A tyrosine stands out from a sheet of strands, with a phenylalanine and several charged side chains for company. That surface belongs to our target, a flavoprotein from Bacillaceae.

Here is the target: MSGFQEFLDEFLSSWRRSSIDELKSYISESYQAREVTSQSEVYDFHYEESIQGWEQAFHAFEKDGTVWVLEQVAVTPLRRNEMLAIIHASIKVDGEQSETGNVFFDTFRKGVQGNWKLVRSYIEAGVPIRNMSLLHNKAGND

And here is the starting design, a 92-residue minibinder: MNLDEYVEEFLDYVEEVIKSVGDDYYMGRFEGLRERVEELRAEGDSVLLVVAELIELFDLVSEVEIPEDVVREAYRLLKNVIIQFLKEYLNS

A model of the two together, with the target as the first chain:
């Protein structure tokens, strides 16, 4: 748990910094993401599409004064060598918190060299921030 | 509606979908996953794992050839579960 938590902290840190090169290093080339929109539409993305999407978002955020708000909701062992992390990802634009965010159900797998990599995401898009009382409780305006 | 009711609604819908396929292989896999979900629910401290198993059950729905609107309804029901789970988990 603590070793994975240190990794997850760094994974989230690279995301907060919008550092595509660092974040990419934590993502498996076999990565697959499934996103479900607020209209219950399903989109499947493989590694290359996902990296391009992250890169485009990061580039856009640098230009628009947008800041990531990333909150760790839960972490649990899923299987041997696999950890599930639930991440709530939203943004602030010019200091204003967005009304919705995405909830990532991220599966990380430990490689034979002991390194963790993101191998799968299931993403619920457009989740209202008001339904995330953890943000209200933990934020404490901090 | 509480989390248990949303979970049952999702499971019941997926059962009807898998049953309509008429393939014992997929029905057997669904029954195995449903039983695992029920075992986790009985343990009380496994709400997070219940949601993880429901997401895997949703993958089963994607394996069968069914109309897109049926798959989309399963996604909508799973989203209801996930939103309710987040509300209850964060407040517990």
């Amino acid at each position: 748990m603590s070793g994975f938590q240190e990794f997850l902290d760094e994974f989230l840190s690279s995301w907060r910094r919008s550092s595509i090169d660092e974040l990419k290093s934590y993502i498996s080339e076999s990565y697959q993401a499934r996103e479900v929109t607020s209209q219950s539409e399903v989109y499947d993305f493989h590694y290359e599409e996902s990296i391009q999407g992250w890169e485009q978002a990061f580039h856009a955020f640098e230009k628009d004064g947008t800041v990531w708000v990333l909150e760790q909701v839960a972490v649990t062992p899923l299987r041997r060598n696999e950890m599930l992390a639930i991440i709530h990802a939203s943004i602030k634009v010019d200091g204003e918190q967005s009304e919705t965010g995405n909830v990532f159900f991220d599966t990380f797998r430990k490689g034979v060299q002991g390194n963790w990599k993101l191998v799968r995401s299931y993403i619920e898009a457009g989740v209202p921030i008001r339904n995330m009382s953890l943000l209200h409780n933990k934020a404490g305006n901090d | 509606m509480n989390l248990d009711e949303y979970v049952e609604e999702f499971l019941d819908y997926v059962e009807e979908v898998i049953k309509s396929v008429g393939d014992d292989y997929y029905m057997g896999r669904f029954e195995g996953l449903r039983e695992r979900v029920e075992e986790l629910r009985a343990e009380g401290d496994s709400v997070l794992l219940v949601v993880a198993e429901l997401i895997e059950l949703f993958d089963l729905v994607s394996e069968v050839e069914i109309p897109e609107d049926v798959v989309r309804e399963a996604y909508r029901l799973l989203k209801n579960v996930i939103i309710q789970f987040l509300k209850e988990y964060l407040n517990s």

Every structure and binding effect we discuss is computed, and nothing has been measured. The binder faces the target with its third and fourth helices. Each round edits the best binder so far, which we call the baseline.

We begin on helix 3 with L49N and D59R. L49 rests against target T76, and D59 forms a salt bridge with target R120. Predicted affinity falls sharply, and the binder has no reliable placement. An arginine facing R120 probably brings repulsion, though losing the leucine may also matter.

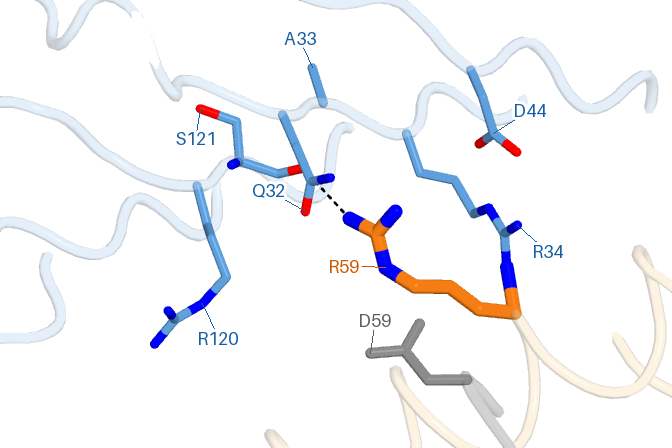
D59R near target R34, D44 and R120, with the old side chain gray, the new one orange and the target's residues blue. Each close-up shows one of several predicted models, with close polar atoms joined by dashes; the text follows the consensus of the predictions, so the two can differ.

Round two makes K87R and L90R on helix 4, where K87 grazes target N131 and L90 lies against target M132 and L134. Predicted affinity holds about level, so the baseline stays. Both arginines form hydrogen bonds, to target N131 and the R130 backbone respectively, perhaps just offsetting the packing lost at M132.

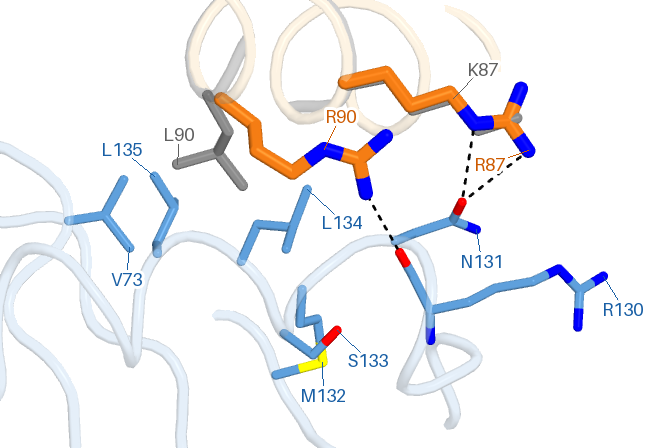
K87R and L90R beside target R130, N131, M132 and L134.

Next come L48T and L86G. L48 nestles among target A74, T76 and I86, while L86 meets target M132. Predicted affinity decreases greatly, and the docking becomes uncertain. Both edits remove nonpolar bulk, and glycine may also loosen the helix.

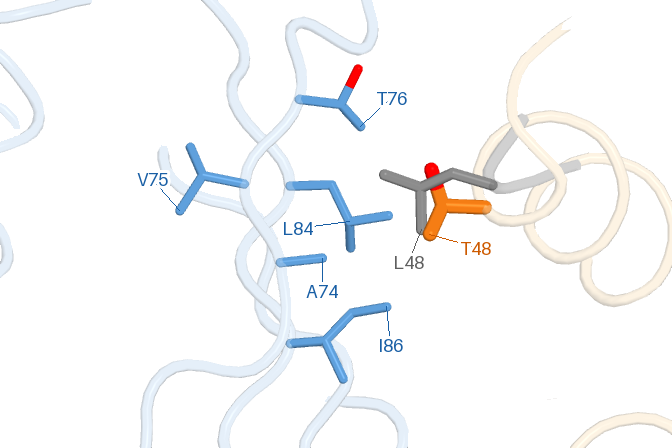
L48T, overlaid on the baseline pose, near target A74, T76 and I86.

Round four pairs L49P, at the contact with target T76, with E56H, at a salt bridge to target R79. Predicted affinity falls. No dependable complex emerges, but proline can distort a helix, and histidine lacks the negative charge that suits arginine.

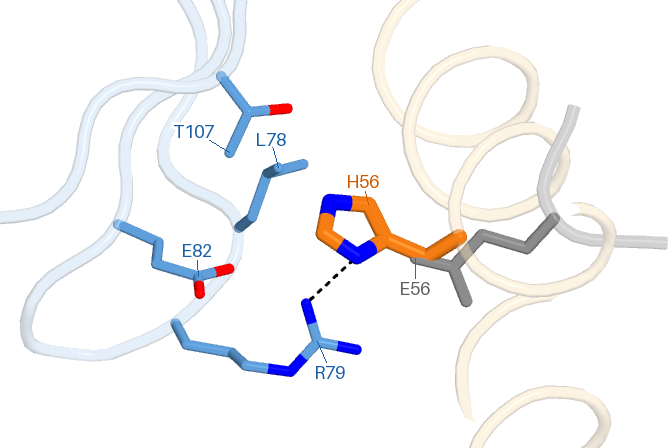
E56H near target L78, R79 and E82.

With L49V and D59T, we return to the residues touching target T76 and R120. The result is a decrease in predicted affinity. Valine only skims T76 and its neighbors, and threonine merely brushes target R34. A new salt bridge from binder E53 to target R79 apparently cannot make up the losses.

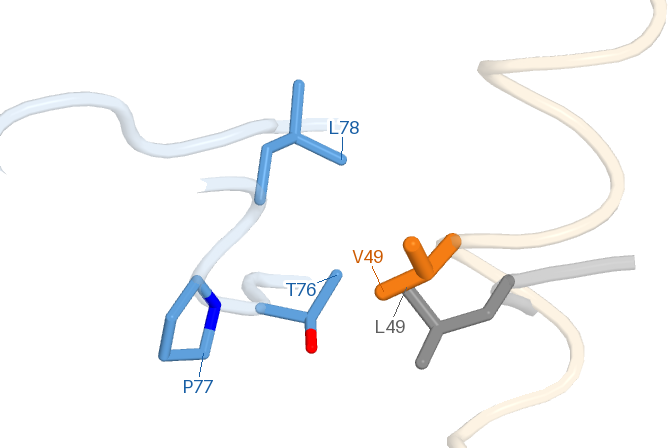
L49V beside target T76, P77 and L78.

Round six tries Y75I and F85Y. Y75 covers target V36 and V42, and F85 presses on target I86. Predicted affinity falls steeply, leaving no trustworthy pose. Isoleucine may lack the ring's reach, or the added hydroxyl at 85 may sit poorly on a nonpolar patch.

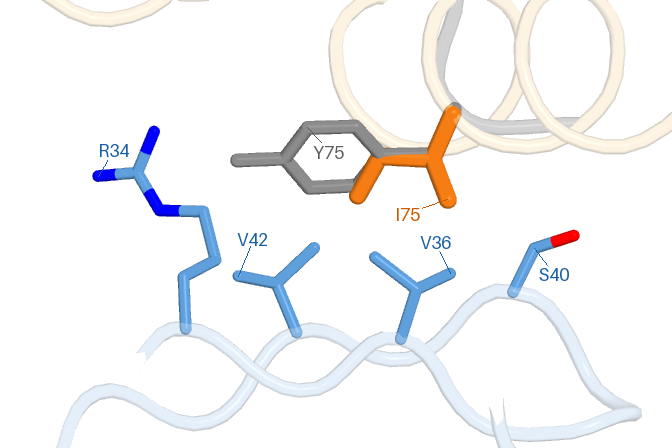
Y75I, overlaid on the baseline pose, near target R34, V36 and V42.

Now take L48E and L49S, which replace neighboring leucines lying over target A74, T76 and I86. We get a large decrease in predicted affinity and no settled binding mode. Polar side chains are probably costly to bury on this mostly greasy surface.

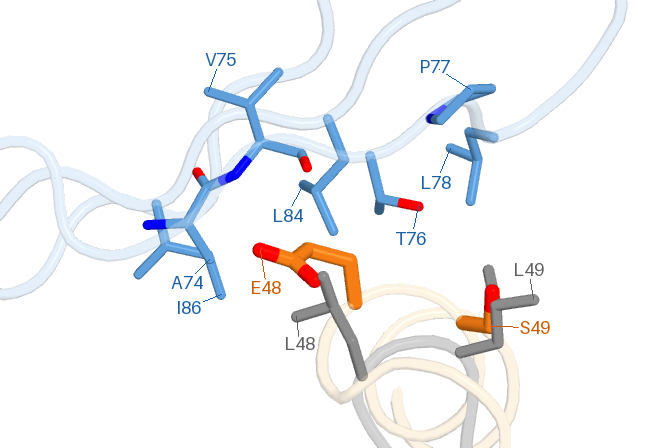
L48E and L49S, overlaid on the baseline pose, near target A74, T76 and I86.

Round eight brings L54I and K79R. L54 has no consistent partner on the target, while K79 forms a salt bridge with target E124. Predicted affinity rises, and both edits enter the baseline. The arginine keeps that bridge, leans on target S38 and hydrogen-bonds to the backbone of target A125. Those additions could explain the gain, but I54, still without a steady contact, might help indirectly.

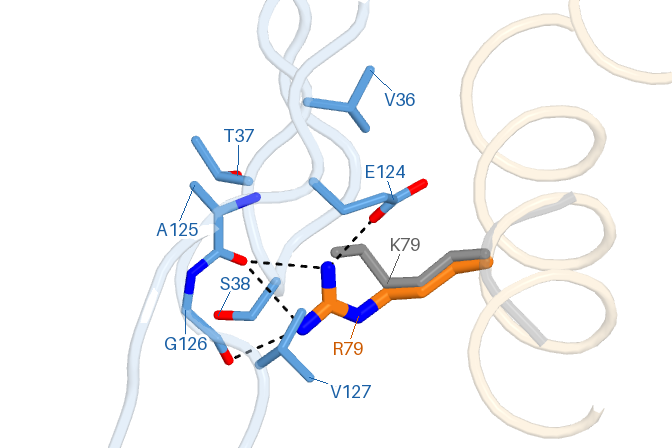
K79R near target S38, E124 and A125.

From there we make L78R and I83V, where L78 sits against target Y122 and I83 against target V127. Predicted affinity decreases sharply. The arginine hardly reaches target Y122 and E124, the valine loses its contact, and binder I82 slips off Y122. Thinner nonpolar packing along helix 4 is the likely cost.

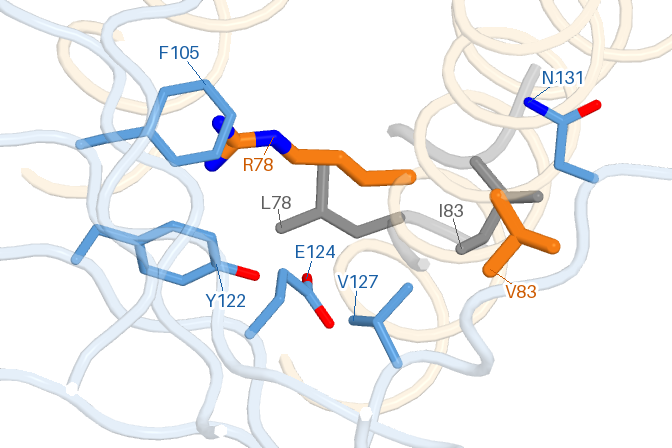
L78R and I83V near target Y122, E124 and V127.

Round ten combines A52F and R72K. A52 lightly touches target L78 and L84, while R72 rests on target S40 and hydrogen-bonds to the Q39 backbone. Predicted affinity is essentially unchanged, and neither edit is kept. Phenylalanine packs against both leucines, but lysine retains only S40, and binder E56 loses its bridge to target R79. The gains and losses may cancel.

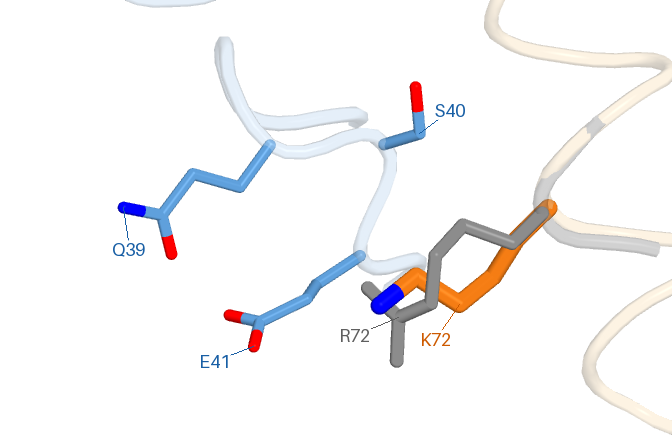
R72K beside target Q39, S40 and E41.

What about I55L and Y75K? I55 contacts target F105 and Y122, and Y75 covers target V36 and V42 while hydrogen-bonding to R34. Here predicted affinity decreases. Leucine keeps both aromatic partners, whereas lysine trades target R34 for S40, and binder I82 loses target Y122 and E124. That points tentatively to the missing tyrosine.

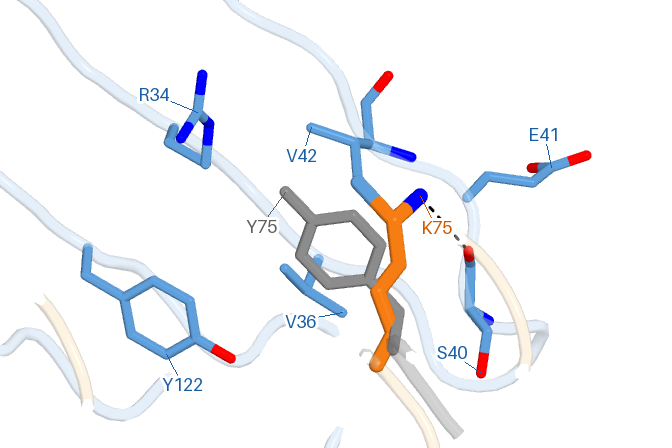
Y75K among target R34, V36, S40 and V42.

Round twelve makes L48Q and R79H. L48 lies on target A74 and T76, and the binder's R79 engages target S38, E124 and A125. Predicted affinity falls a long way, with the binder's position left unresolved. Glutamine is probably too polar here, and histidine too short and too weakly charged to hold E124.

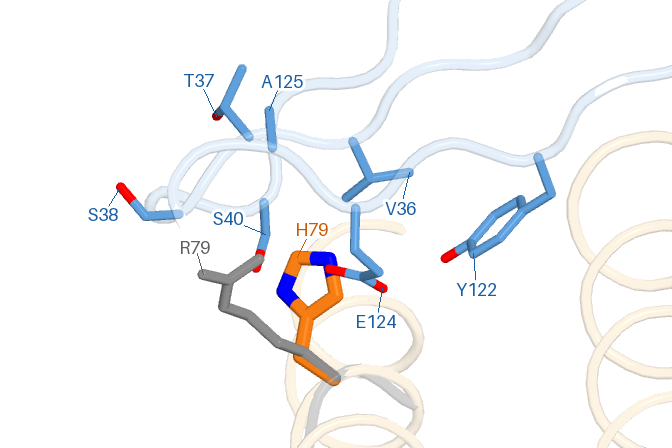
Binder edit R79H, overlaid on the baseline pose, near target S38, E124 and A125.

Then come R79E, at that same bridge to target E124, and Y89F, at a ring resting on target V73 and A74. There is a steep fall in predicted affinity, and no convincing complex forms. Repulsion between two glutamates is the natural suspect, although the lost hydroxyl at 89 is not tested alone.

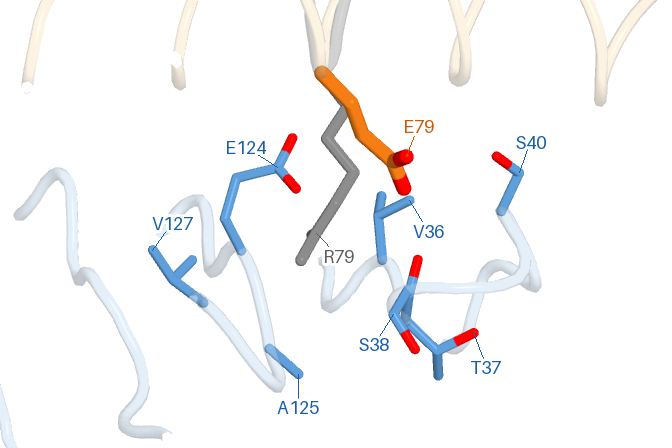
Binder edit R79E, overlaid on the baseline pose, near target S38, E124 and V127.

Round fourteen tests I55R and F85Y. I55 touches target F105 and Y122, and F85 touches target I86. Predicted affinity decreases heavily, without a clear docking. Burying a charge at 55 may be to blame, but F85Y has now appeared in two large losses and could contribute.

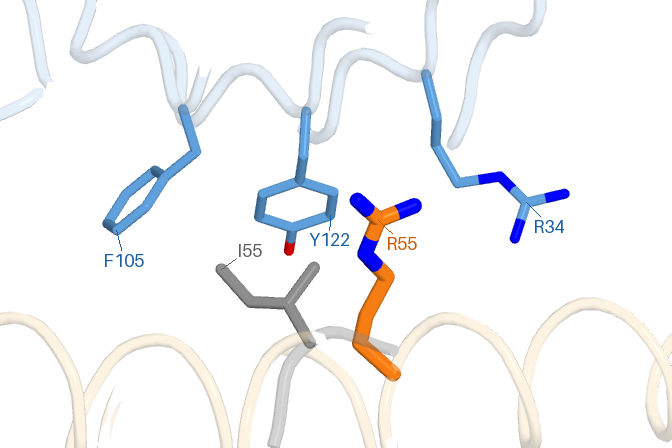
I55R, overlaid on the baseline pose, near target R34, F105 and Y122.

Next we make F58W and R79K. In this baseline F58 has no lasting target contact, while binder R79 meets target S38, E124 and A125. Predicted affinity increases greatly, and this design becomes the baseline. Tryptophan spreads across target Q32, A33, R34, R120, S121 and Y122, and makes a backbone hydrogen bond with R34. Lysine keeps all of the arginine's contacts, so the broad new ring spanning two strands is the likelier cause, though the edits are never separated. Packing along helix 3 also changes: binder V47 and V50 gain contacts, while I55 leaves its aromatic partners.

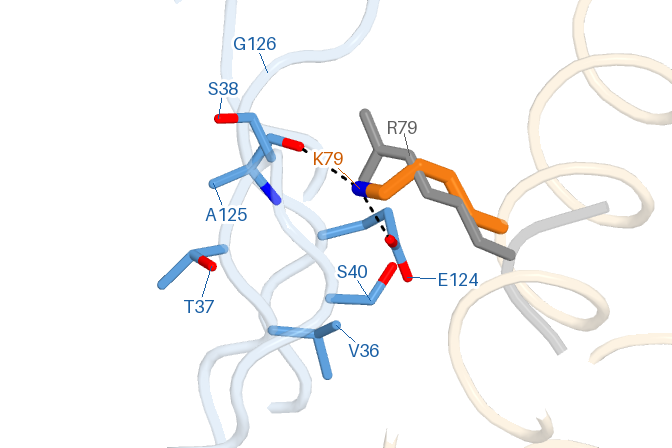
Binder edit R79K near target S38, E124 and A125.

Round sixteen introduces Y75M and L78Y. Y75 hydrogen-bonds to target R34 and packs against V36, V42 and Y122, while binder L78 just grazes Y122. Predicted affinity falls markedly, and the pose is no longer dependable. Methionine gives up both ring and hydroxyl, and a tyrosine at 78 may crowd the interface.

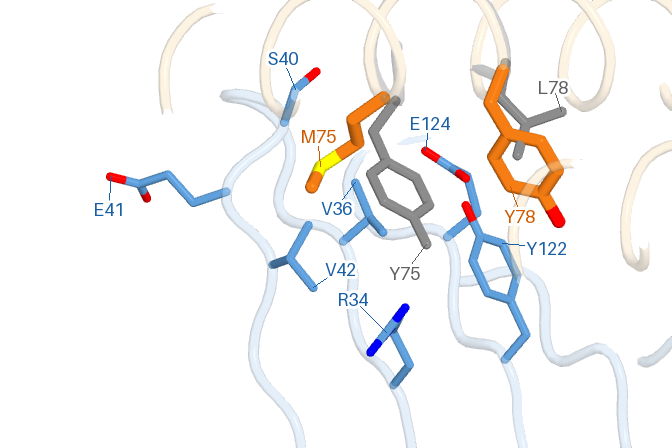
Y75M and L78Y, overlaid on the baseline pose, near target R34, V36, V42 and Y122.

Now consider V61R and L78I, at residues that only brush target R34 and Y122, respectively. Predicted affinity decreases by a wide margin. The arginine forms a salt bridge with target D44 but comes close to the positive R34, while isoleucine makes only glancing contacts. The binder shifts, and its V47 and V50 lose their partners. Repulsion and displacement plausibly outweigh the new bridge.

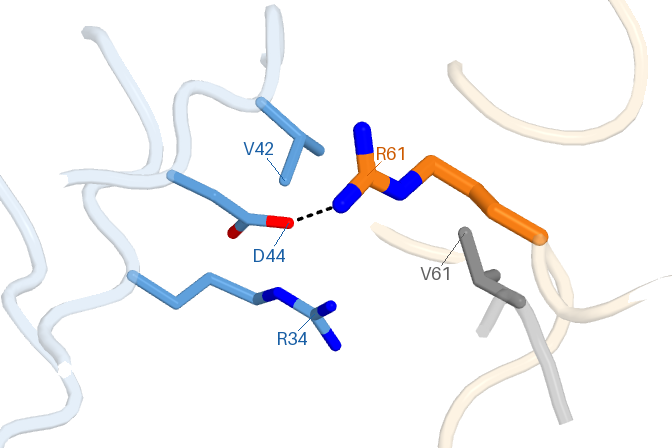
V61R near target R34, V42 and D44.

The best design is therefore the one from round fifteen, with a confidently modelled interface and predicted affinity far above the start. Position 79 has returned to lysine, so it differs from the start only by L54I and F58W.

Its sequence is: MNLDEYVEEFLDYVEEVIKSVGDDYYMGRFEGLRERVEELRAEGDSVLLVVAEIIELWDLVSEVEIPEDVVREAYRLLKNVIIQFLKEYLNS

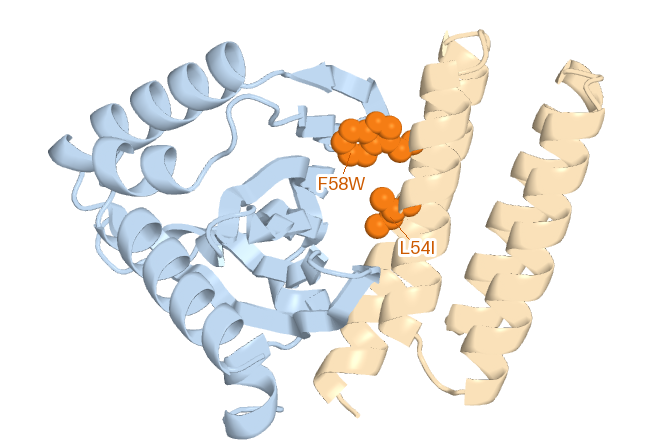
The final complex, with the target pale blue, the binder pale orange, and the L54I and F58W side chains as orange spheres.

So what does this target want? The predictions favor two helices laying nonpolar side chains across its sheet. Binder V50, V51, I54 and I82 gather around target F105. Binder V47, L48, F85 and Y89 cover the patch around target A74, T76 and I86, and binder L86 and L90 meet target M132. Near target Y122 and R34, the favored residues are aromatic: tryptophan at binder position 58 and tyrosine at 75. Charges are best matched, with aspartate at 59 facing target R120 and lysine or arginine at 79 facing target E124.

Because the edits come in pairs, the warnings are inferences. The predictions disfavor polar replacements at binder positions 48 and 49, proline or glycine in the contacting helices, tyrosine at 85, arginine at 55, 59, 61 or 78, and any loss of the tyrosine at 75 or the positive charge at 79.